# Side-chain substitutions in an antibody Fv directed at a Streptomyces ANTAR domain protein

The target was an ANTAR domain-containing protein from an unclassified Streptomyces. Its site comprised helical surfaces and a short loop, with aliphatic side chains and tryptophans lying beside acidic residues.

Target sequence: MSEDHDLVEKITALHEEVARLRLAVASDAVVDQAIGVVITLGTLRPEEGWEVLQAVARQTGTKLLDVADHLVRWAHSGWLPDTLEQALDAALTRDAR

Starting antibody Fv: VH: EVQLQESGPGLVKPSETLSLTCTVSGFKVLYHPMSWVRQPPGKGLEWLGVMRVLSITNYNSVFKSRLTISKDNSKNQVSLKLSSVTAADTAVYYCARNGDEGIPFDYWGQGTLVTVSS VL: DIVLTQSPDSLAVSLGERATINCRASESLYRDGYDALHWFQQKPGQPPKLLIYRASTRASGIPDRFSGSGSRTDFTLTISSLQAEDVAVYYCHQDNNYLSTFGGGTKVEIK

Predicted starting complex, target first:
Amino acid sequence: MSEDHDLVEKITALHEEVARLRLAVASDAVVDQAIGVVITLGTLRPEEGWEVLQAVARQTGTKLLDVADHLVRWAHSGWLPDTLEQALDAALTRDAR
Amino acid sequence: EVQLQESGPGLVKPSETLSLTCTVSGFKVLYHPMSWVRQPPGKGLEWLGVMRVLSITNYNSVFKSRLTISKDNSKNQVSLKLSSVTAADTAVYYCARNGDEGIPFDYWGQGTLVTVSS
Amino acid sequence: DIVLTQSPDSLAVSLGERATINCRASESLYRDGYDALHWFQQKPGQPPKLLIYRASTRASGIPDRFSGSGSRTDFTLTISSLQAEDVAVYYCHQDNNYLSTFGGGTKVEIK
């Protein structure tokens, strides 16, 4: 009885983890494009670009995918919200050391 | 406070290269597109080209063969070079910031006169 | 290249009267939900100043006697009651596909 409940809870948790992983894979292209923008902008290695993207998301309280979408659009439009620009500049200045 | 300041030689000899620099404060040219615009004395405005983010450039087709726009992000500068100048290239030269989406040149320098003469 | 044709080349208007300036584009300027046609004012000895963007939106600090109208290829700048400080040259401008062009300009004078 309690062992069956434990198994159901574990299966539910794994199902939720699979759903989260599938969402991450589906969004991978936009994040990879944004890393490409950032490494070009800052003359960085890909892992450094990833760290900059994460830092911008954390500093601004903006979801990573939304930051990535803004950066990919900005590469064409030339417009980026001031808060994201400031966070990006701070992260790139720190990394350029 | 946003400021754009054009600088360079005021006199250039025919056939030589005109070279100007726009020094920017109040924002970073790394993150903002920047254009060059000129105005021959008594005449209208002529757009020359834009330095976009990620160092992509677009040039007015009339000037494309003679024109180079570059930037130095560490000095916060955008530069213009126009080769093989003639008297027709005498003008006031402006740098300007391309604005937000759908808003054009929101900040302009004061302009600098370049005279092409022997 | 997109050609902008302004008319008239010059305009003399009495103080307090209406001034009307036209700009015609060689192709439609409508894209992405707006018309990419803008108006600049240039007073003697000064850089251009943005008046109107997206055909009809006044820039910050621009008096409401300035208005823009039109769409696609035909655009109009109107000064409803000309003031002395409005003596200037007015330019239409487009920025489609990262390739800007200016109209030839319209000089506005007081009659």

Binder residues are marked VH or VL and numbered sequentially along each chain, not by an antibody scheme. All structures and effects on binding came from computation rather than experiment. Each step was made on the best design so far, termed the reference.

## Step 1

VH Arg52 to Val, VH Val53 to Ile and VL Tyr98 to Thr were introduced together. The arginine had grazed target Ala75 and His76, the valine had rested on target Trp74 and Ala75, and the tyrosine had hydrogen-bonded to the target His76 backbone. Against the target, this form was predicted to perform far worse than the reference and was discarded. No reliable pose emerged to show which substitution was responsible.

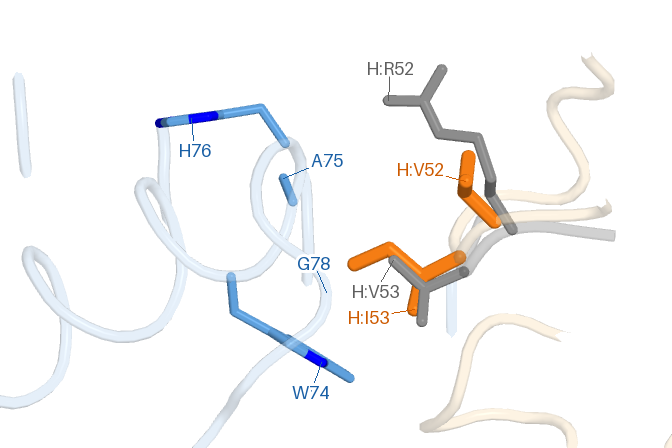
VH Val53 to Ile and Arg52 to Val near target Trp74, Ala75 and His76, with old side chains gray, new ones orange and target residues blue. The close-ups each come from a single predicted structure, whose polar contacts are dashed; the description keeps to bonds found in a majority of the models.

## Step 2

VH Gly99, which had no stable target contact, was changed to Ala. One would expect this variant to bind about as tightly as the reference, which was retained. The added methyl group only brushed target Trp79, probably too lightly to matter.

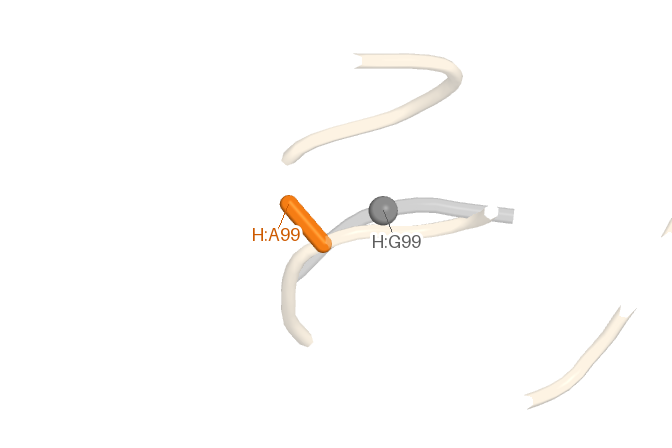
VH Gly99 to Ala, with no target residue near enough to draw.

## Step 3

VH Tyr31 to Val accompanied VH Glu101 to Gln and VL Tyr98 to Phe. VH Tyr31 had packed against target Leu41, Trp74, Glu85, Leu88 and Asp89, with a backbone hydrogen bond to Trp74 and a further hydrogen bond to Asp89. The glutamate had grazed target Trp79, and VL Tyr98 had bonded to target His76. Modelling suggested that these substitutions may render the binder far less potent at binding, and they were dropped. The complex could not be placed confidently, but valine plausibly lacked the reach of the VH tyrosine.

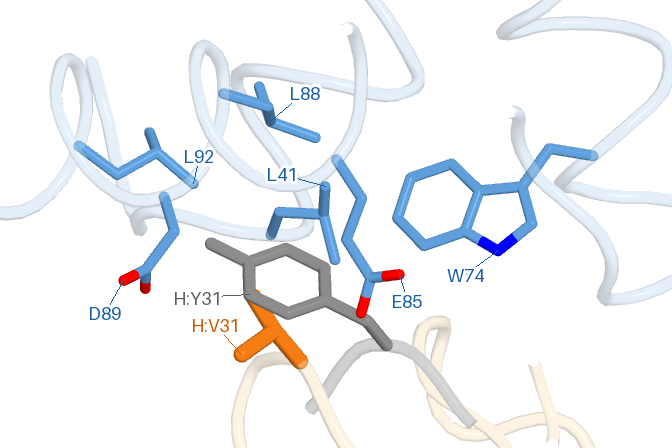
VH Tyr31 to Val among target Leu41, Trp74, Glu85, Leu88 and Asp89.

## Step 4

VH Arg52 to Ser was paired with VH Asp100 to Leu. The arginine had lightly touched target Ala75 and His76, while the aspartate had packed against and hydrogen-bonded to target Trp79. When the pair was introduced, predicted binding declined sharply, so the reference stood. Without a dependable pose, the cause remained unresolved.

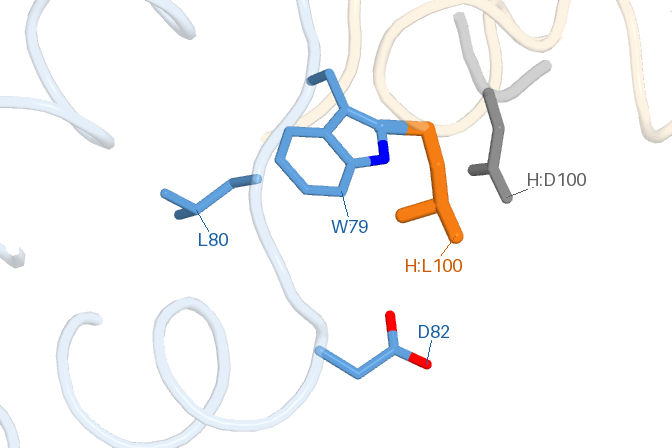
VH Asp100 to Leu beside target Trp79, Leu80 and Asp82.

## Step 5

VH Lys28 to Arg was combined with VL Tyr98 to Ser. The lysine had lain against target Asp89 in a salt bridge, and the tyrosine had bonded to the target His76 backbone. This form performed worse than the reference in the predictions and was set aside. Arginine preserved the salt bridge without the packing, and serine made no lasting contact. Either loss could have contributed.

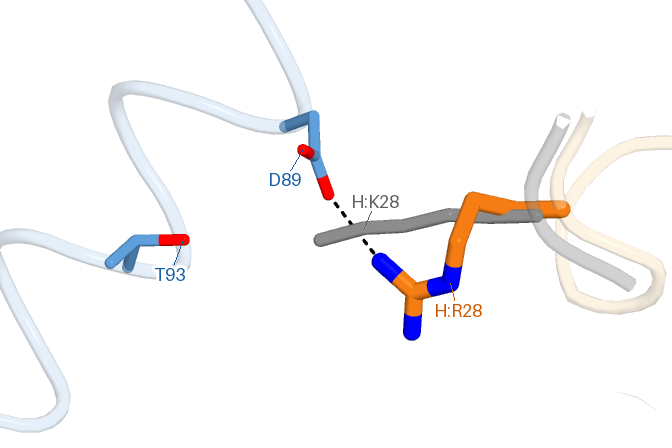
VH Lys28 to Arg near target Asp89 and Thr93.

## Step 6

VH Leu30 to Met was made alongside VH Gly102 to Tyr. The leucine had rested on target Leu41, whereas the glycine had no persistent contact. One would expect this variant to bind more tightly, and it became the reference. Methionine still met target Leu41, and tyrosine found no stable partner. A flexible methionine might fit that hydrophobic surface better, but the contacts did not explain the gain.

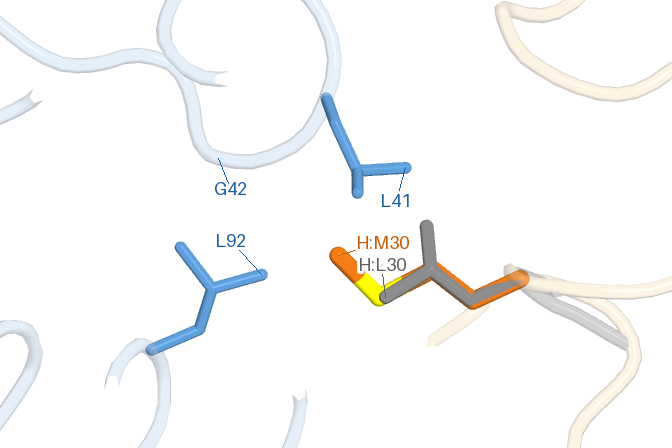
VH Leu30 to Met beside target Leu41, Gly42 and Leu92.

## Step 7

VH Tyr31 and VL Tyr98 were each changed to Phe. The former had packed across the helical surface and hydrogen-bonded to target Trp74 and Asp89; the latter had bonded to the backbone of target His76 and Ser77. By prediction, the pair may make the binder much less potent at binding, and it was not kept.

VH Phe31 lost the hydrogen bonds and the contact with target Leu41, while VL Phe98 lay against target Ser77. VH His32 and Pro33 ceased packing against target Glu85 and Gly78, respectively, although VH Arg52 gained a bond to the target His76 backbone. The VH Tyr31 hydroxyl may therefore have helped seat CDR-H1, though this step did not isolate it.

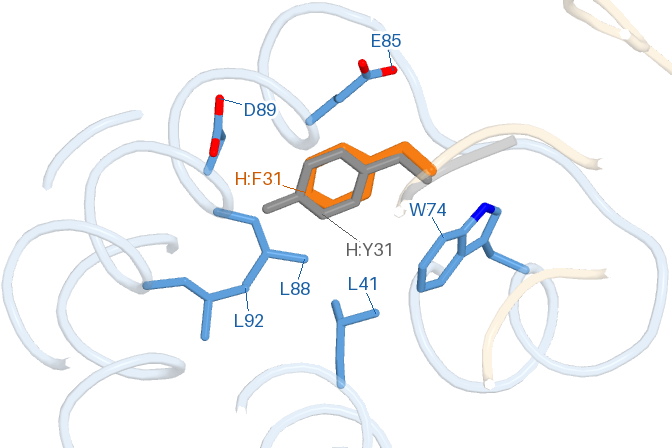
VH Tyr31 to Phe among target Leu41, Trp74, Glu85, Leu88 and Asp89.

## Step 8

VH Val53 to Trp was joined by VH Glu101 to Ile. The valine had sat against target Trp74 and Ala75, and the glutamate had skimmed target Trp79. When both were introduced, computed binding fell steeply, leaving the reference unchanged. No trustworthy pose was obtained, although crowding by the bulky indole was a possible cause.

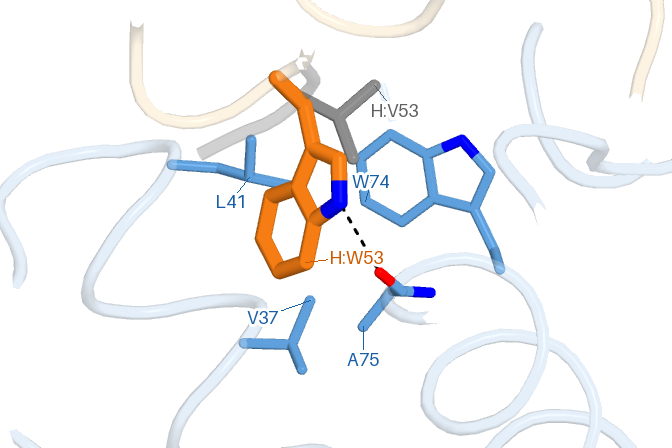
VH Val53 to Trp near target Val37, Leu41, Trp74 and Ala75.

## Step 9

The substitutions were VH Tyr31 to Ala, His32 to Arg and Glu101 to Val. The tyrosine had covered the patch around target Leu88, the histidine had packed against and hydrogen-bonded to target Glu85, and the glutamate had grazed target Trp79. This form was predicted to perform far worse against the target and was rejected. Its pose was uncertain, but removal of the tyrosine ring offered a likely contribution.

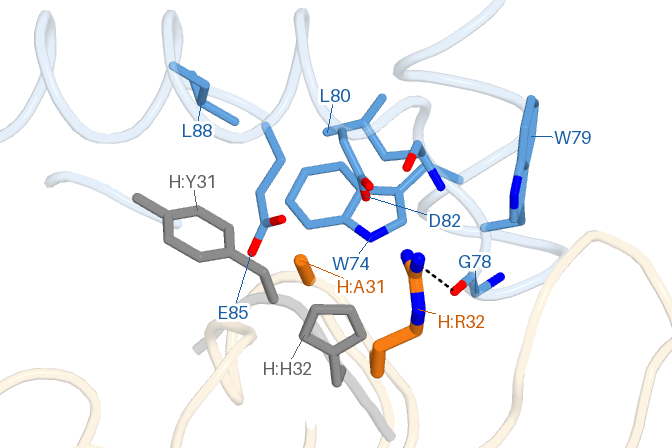
VH Tyr31 to Ala and His32 to Arg near target Trp74, Trp79, Glu85 and Leu88.

## Step 10

VH Ser55, a CDR-H2 residue without stable target contact, was changed to Asp. One would expect this variant to bind more tightly than the reference, which it replaced. Aspartate made no steady contact either, but VH Val53 now reached target Gly78 and VH Leu54 reached target Trp74. The benefit thus appeared indirect, perhaps through a shift in the loop that presented these hydrophobic neighbours.

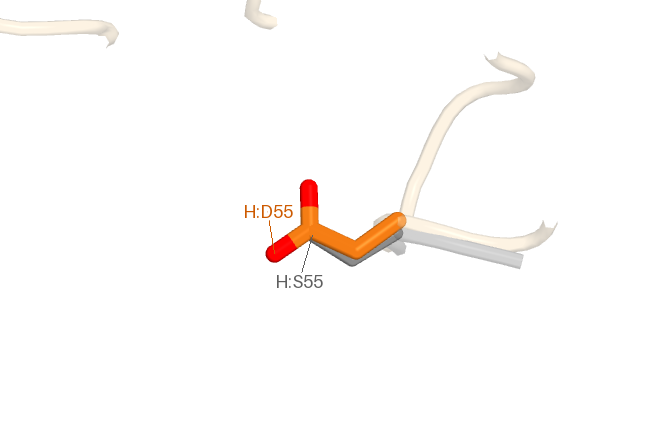
VH Ser55 to Asp, with no target residue within drawing distance.

## Step 11

VH Val53 to Met was coupled with VH Asp100 to Tyr. The valine had contacted target Trp74, Ala75 and Gly78, and the aspartate had leaned on target Trp79. The models indicated that the pair may leave the binder far less potent at binding, and it was discarded. Methionine lost target Gly78, while tyrosine left target Trp79 and merely brushed His76 and Ser77. VH Tyr31 and Leu54 also lost packing, suggesting that one or both larger side chains unsettled the wider interface.

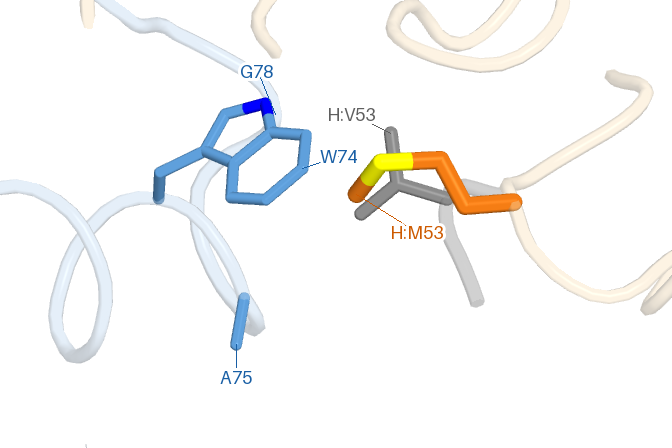
VH Val53 to Met beside target Trp74, Ala75 and Gly78.

## Step 12

VL Ala59 to Leu accompanied VL Tyr98 to Phe. The alanine had no regular contact, whereas the tyrosine had packed against target His76 and bonded to its backbone. When the pair was introduced, predicted binding improved, giving a new reference. Leucine did not engage the target, phenylalanine rested on target Ser77, and VH Tyr31 lost its packing against target Trp74. These contacts did not account for the gain, but the VL hydroxyl appeared dispensable, pointing to VH Phe31 as the likelier liability in step 7.

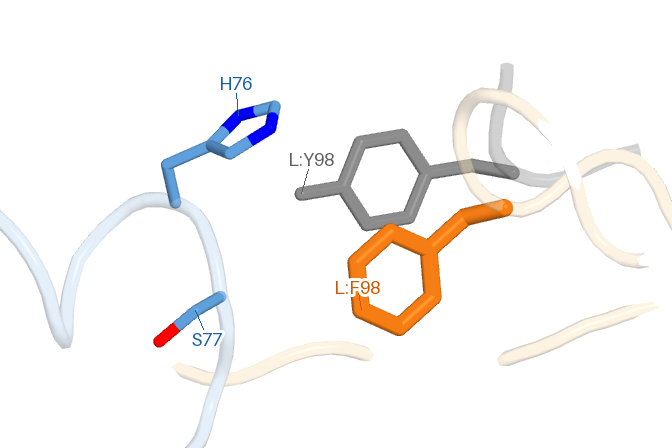
VL Tyr98 to Phe beside target His76 and Ser77.

## Step 13

VH Gly99 to Ala, VH Asp100 to Ile and VL Asp35 to Asn were combined. Only VH Asp100 had steadily engaged the target, through packing and a hydrogen bond to Trp79. This form was computed to perform on a par with the reference and was not adopted.

VH Ile100 formed a backbone-to-backbone hydrogen bond with target Ser77, VH Ala99 grazed target Ser77 and Trp79, and VL Asn35 had no stable partner. VH Glu101 bonded to target His76, and VH Tyr102 replaced it against target Trp79. These gains were perhaps offset as VH Arg52 lost its bond to the target His76 backbone and VH Leu54 left target Ala75.

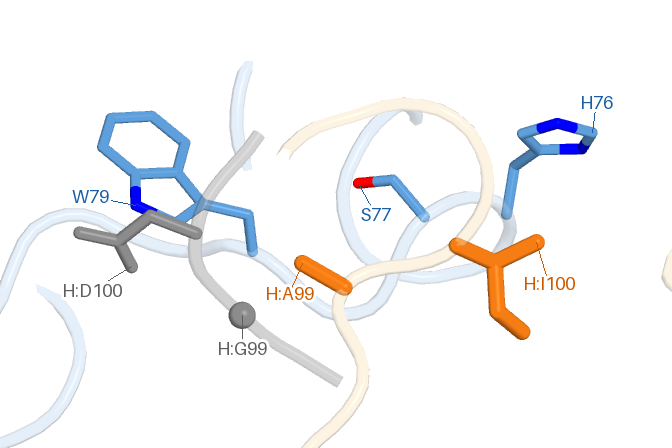
VH Asp100 to Ile and Gly99 to Ala near target His76, Ser77 and Trp79, with the old binder laid onto the new pose.

## Step 14

VH Gly99 to Ala and Asp100 to Ile were made alone, replacing the uninvolved glycine and the aspartate that held target Trp79. One would expect this variant to bind about as tightly as the reference, which again stood. CDR-H3 gained the same contacts as in step 13, while CDR-H2 lost contacts with target Ala75, His76 and Gly78. The exchange seemed balanced, and the omitted VL substitution had evidently mattered little.

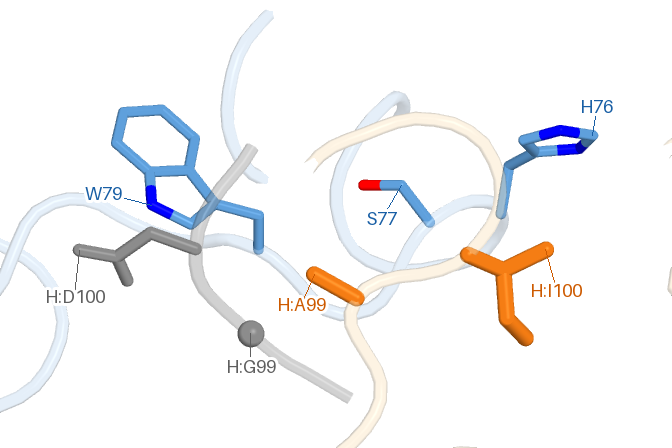
VH Asp100 to Ile and Gly99 to Ala beside target His76, Ser77 and Trp79, with the old binder superposed on the new pose.

## Step 15

VH Tyr31 to Leu, Arg52 to Asp and Asp100 to Asn were introduced together. The tyrosine had packed across the helical patch and bonded to target Trp74 and Asp89, the arginine had hydrogen-bonded to target His76, and the aspartate had held target Trp79. As modelled, these substitutions may render the binder far less potent at binding, and they were dropped. No credible pose resulted; loss of the tyrosine and charge reversal at VH position 52 were both plausible causes.

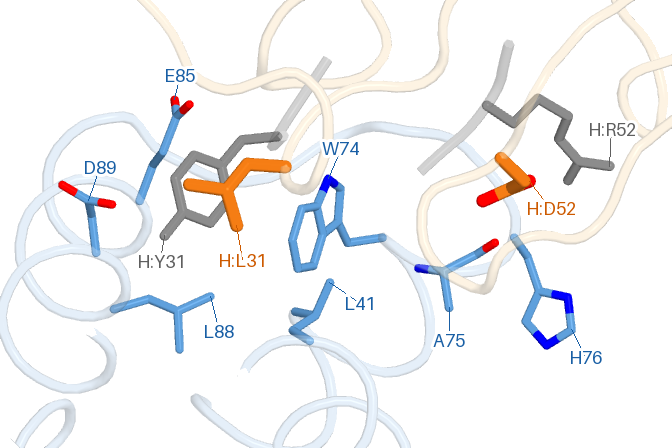
VH Tyr31 to Leu and Arg52 to Asp near target Leu41, Trp74, His76 and Asp89.

## Step 16

VH Asn98 to Asp was combined with VH Gly99 to Ala and Asp100 to Ile. Of the old residues, only the aspartate had a steady partner, target Trp79. When all three were introduced, predicted binding improved, and the variant became the reference.

The contacts shifted much as in step 14, including the backbone bond from VH Ile100 to target Ser77, but VH Ala99 now packed against target Trp79. Comparison with that step isolated VH Asp98 as the decisive addition in this background. Since it only grazed target Ser77, it may have acted by shaping CDR-H3.

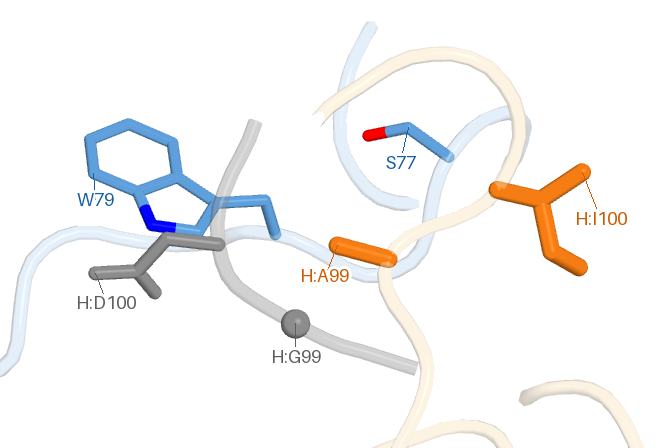
VH Asp100 to Ile and Gly99 to Ala near target Ser77 and Trp79, with the old binder overlaid on the new pose.

## The resulting design and the preferences of the site

The best design, from step 16, was predicted to bind far better than the starting Fv. It carried VH Met30, Asp55, Asp98, Ala99, Ile100 and Tyr102, with VL Leu59 and Phe98.

Final sequence: VH: EVQLQESGPGLVKPSETLSLTCTVSGFKVMYHPMSWVRQPPGKGLEWLGVMRVLDITNYNSVFKSRLTISKDNSKNQVSLKLSSVTAADTAVYYCARDAIEYIPFDYWGQGTLVTVSS VL: DIVLTQSPDSLAVSLGERATINCRASESLYRDGYDALHWFQQKPGQPPKLLIYRASTRLSGIPDRFSGSGSRTDFTLTISSLQAEDVAVYYCHQDNNFLSTFGGGTKVEIK

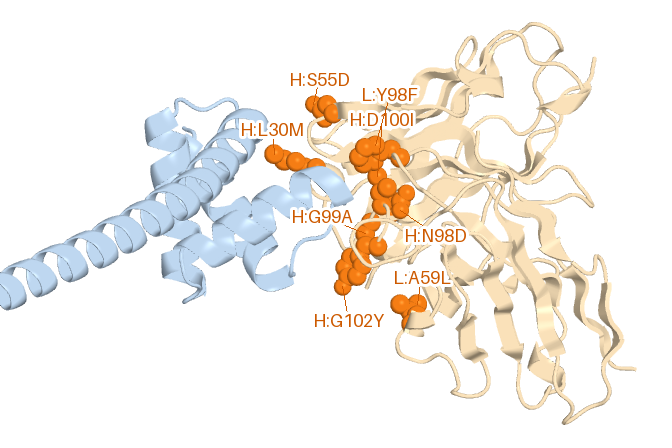
The whole final complex, with the target pale blue, the binder pale orange and side chains that differ from the start as orange spheres.

The predictions favored an interface carried mainly by VH. In CDR-H1, Tyr31 supplied a ring for the patch around target Leu41 and Leu88 and a hydrogen bond to Asp89. Around it, cationic VH Lys28 paired with target Asp89, hydrophobic VH Met30 met target Leu41, and polar VH His32 bonded to target Glu85. In CDR-H2, aliphatic Val53 and Leu54 covered the surface around target Trp74.

In CDR-H3, small Ala99 and aromatic Tyr102 packed against target Trp79, while the VH Ile100 backbone and VH Glu101 bonded to target Ser77 and His76, respectively. Beside target His76, an aromatic ring at VL position 98 sufficed without a hydroxyl. Aspartates at VH positions 55 and 98 were favored despite little direct contact.

The predictions argued against replacing VH Tyr31 or Arg52 and against enlarging VH Val53. Every such variant fared far worse, although each also carried other substitutions that may have shared responsibility.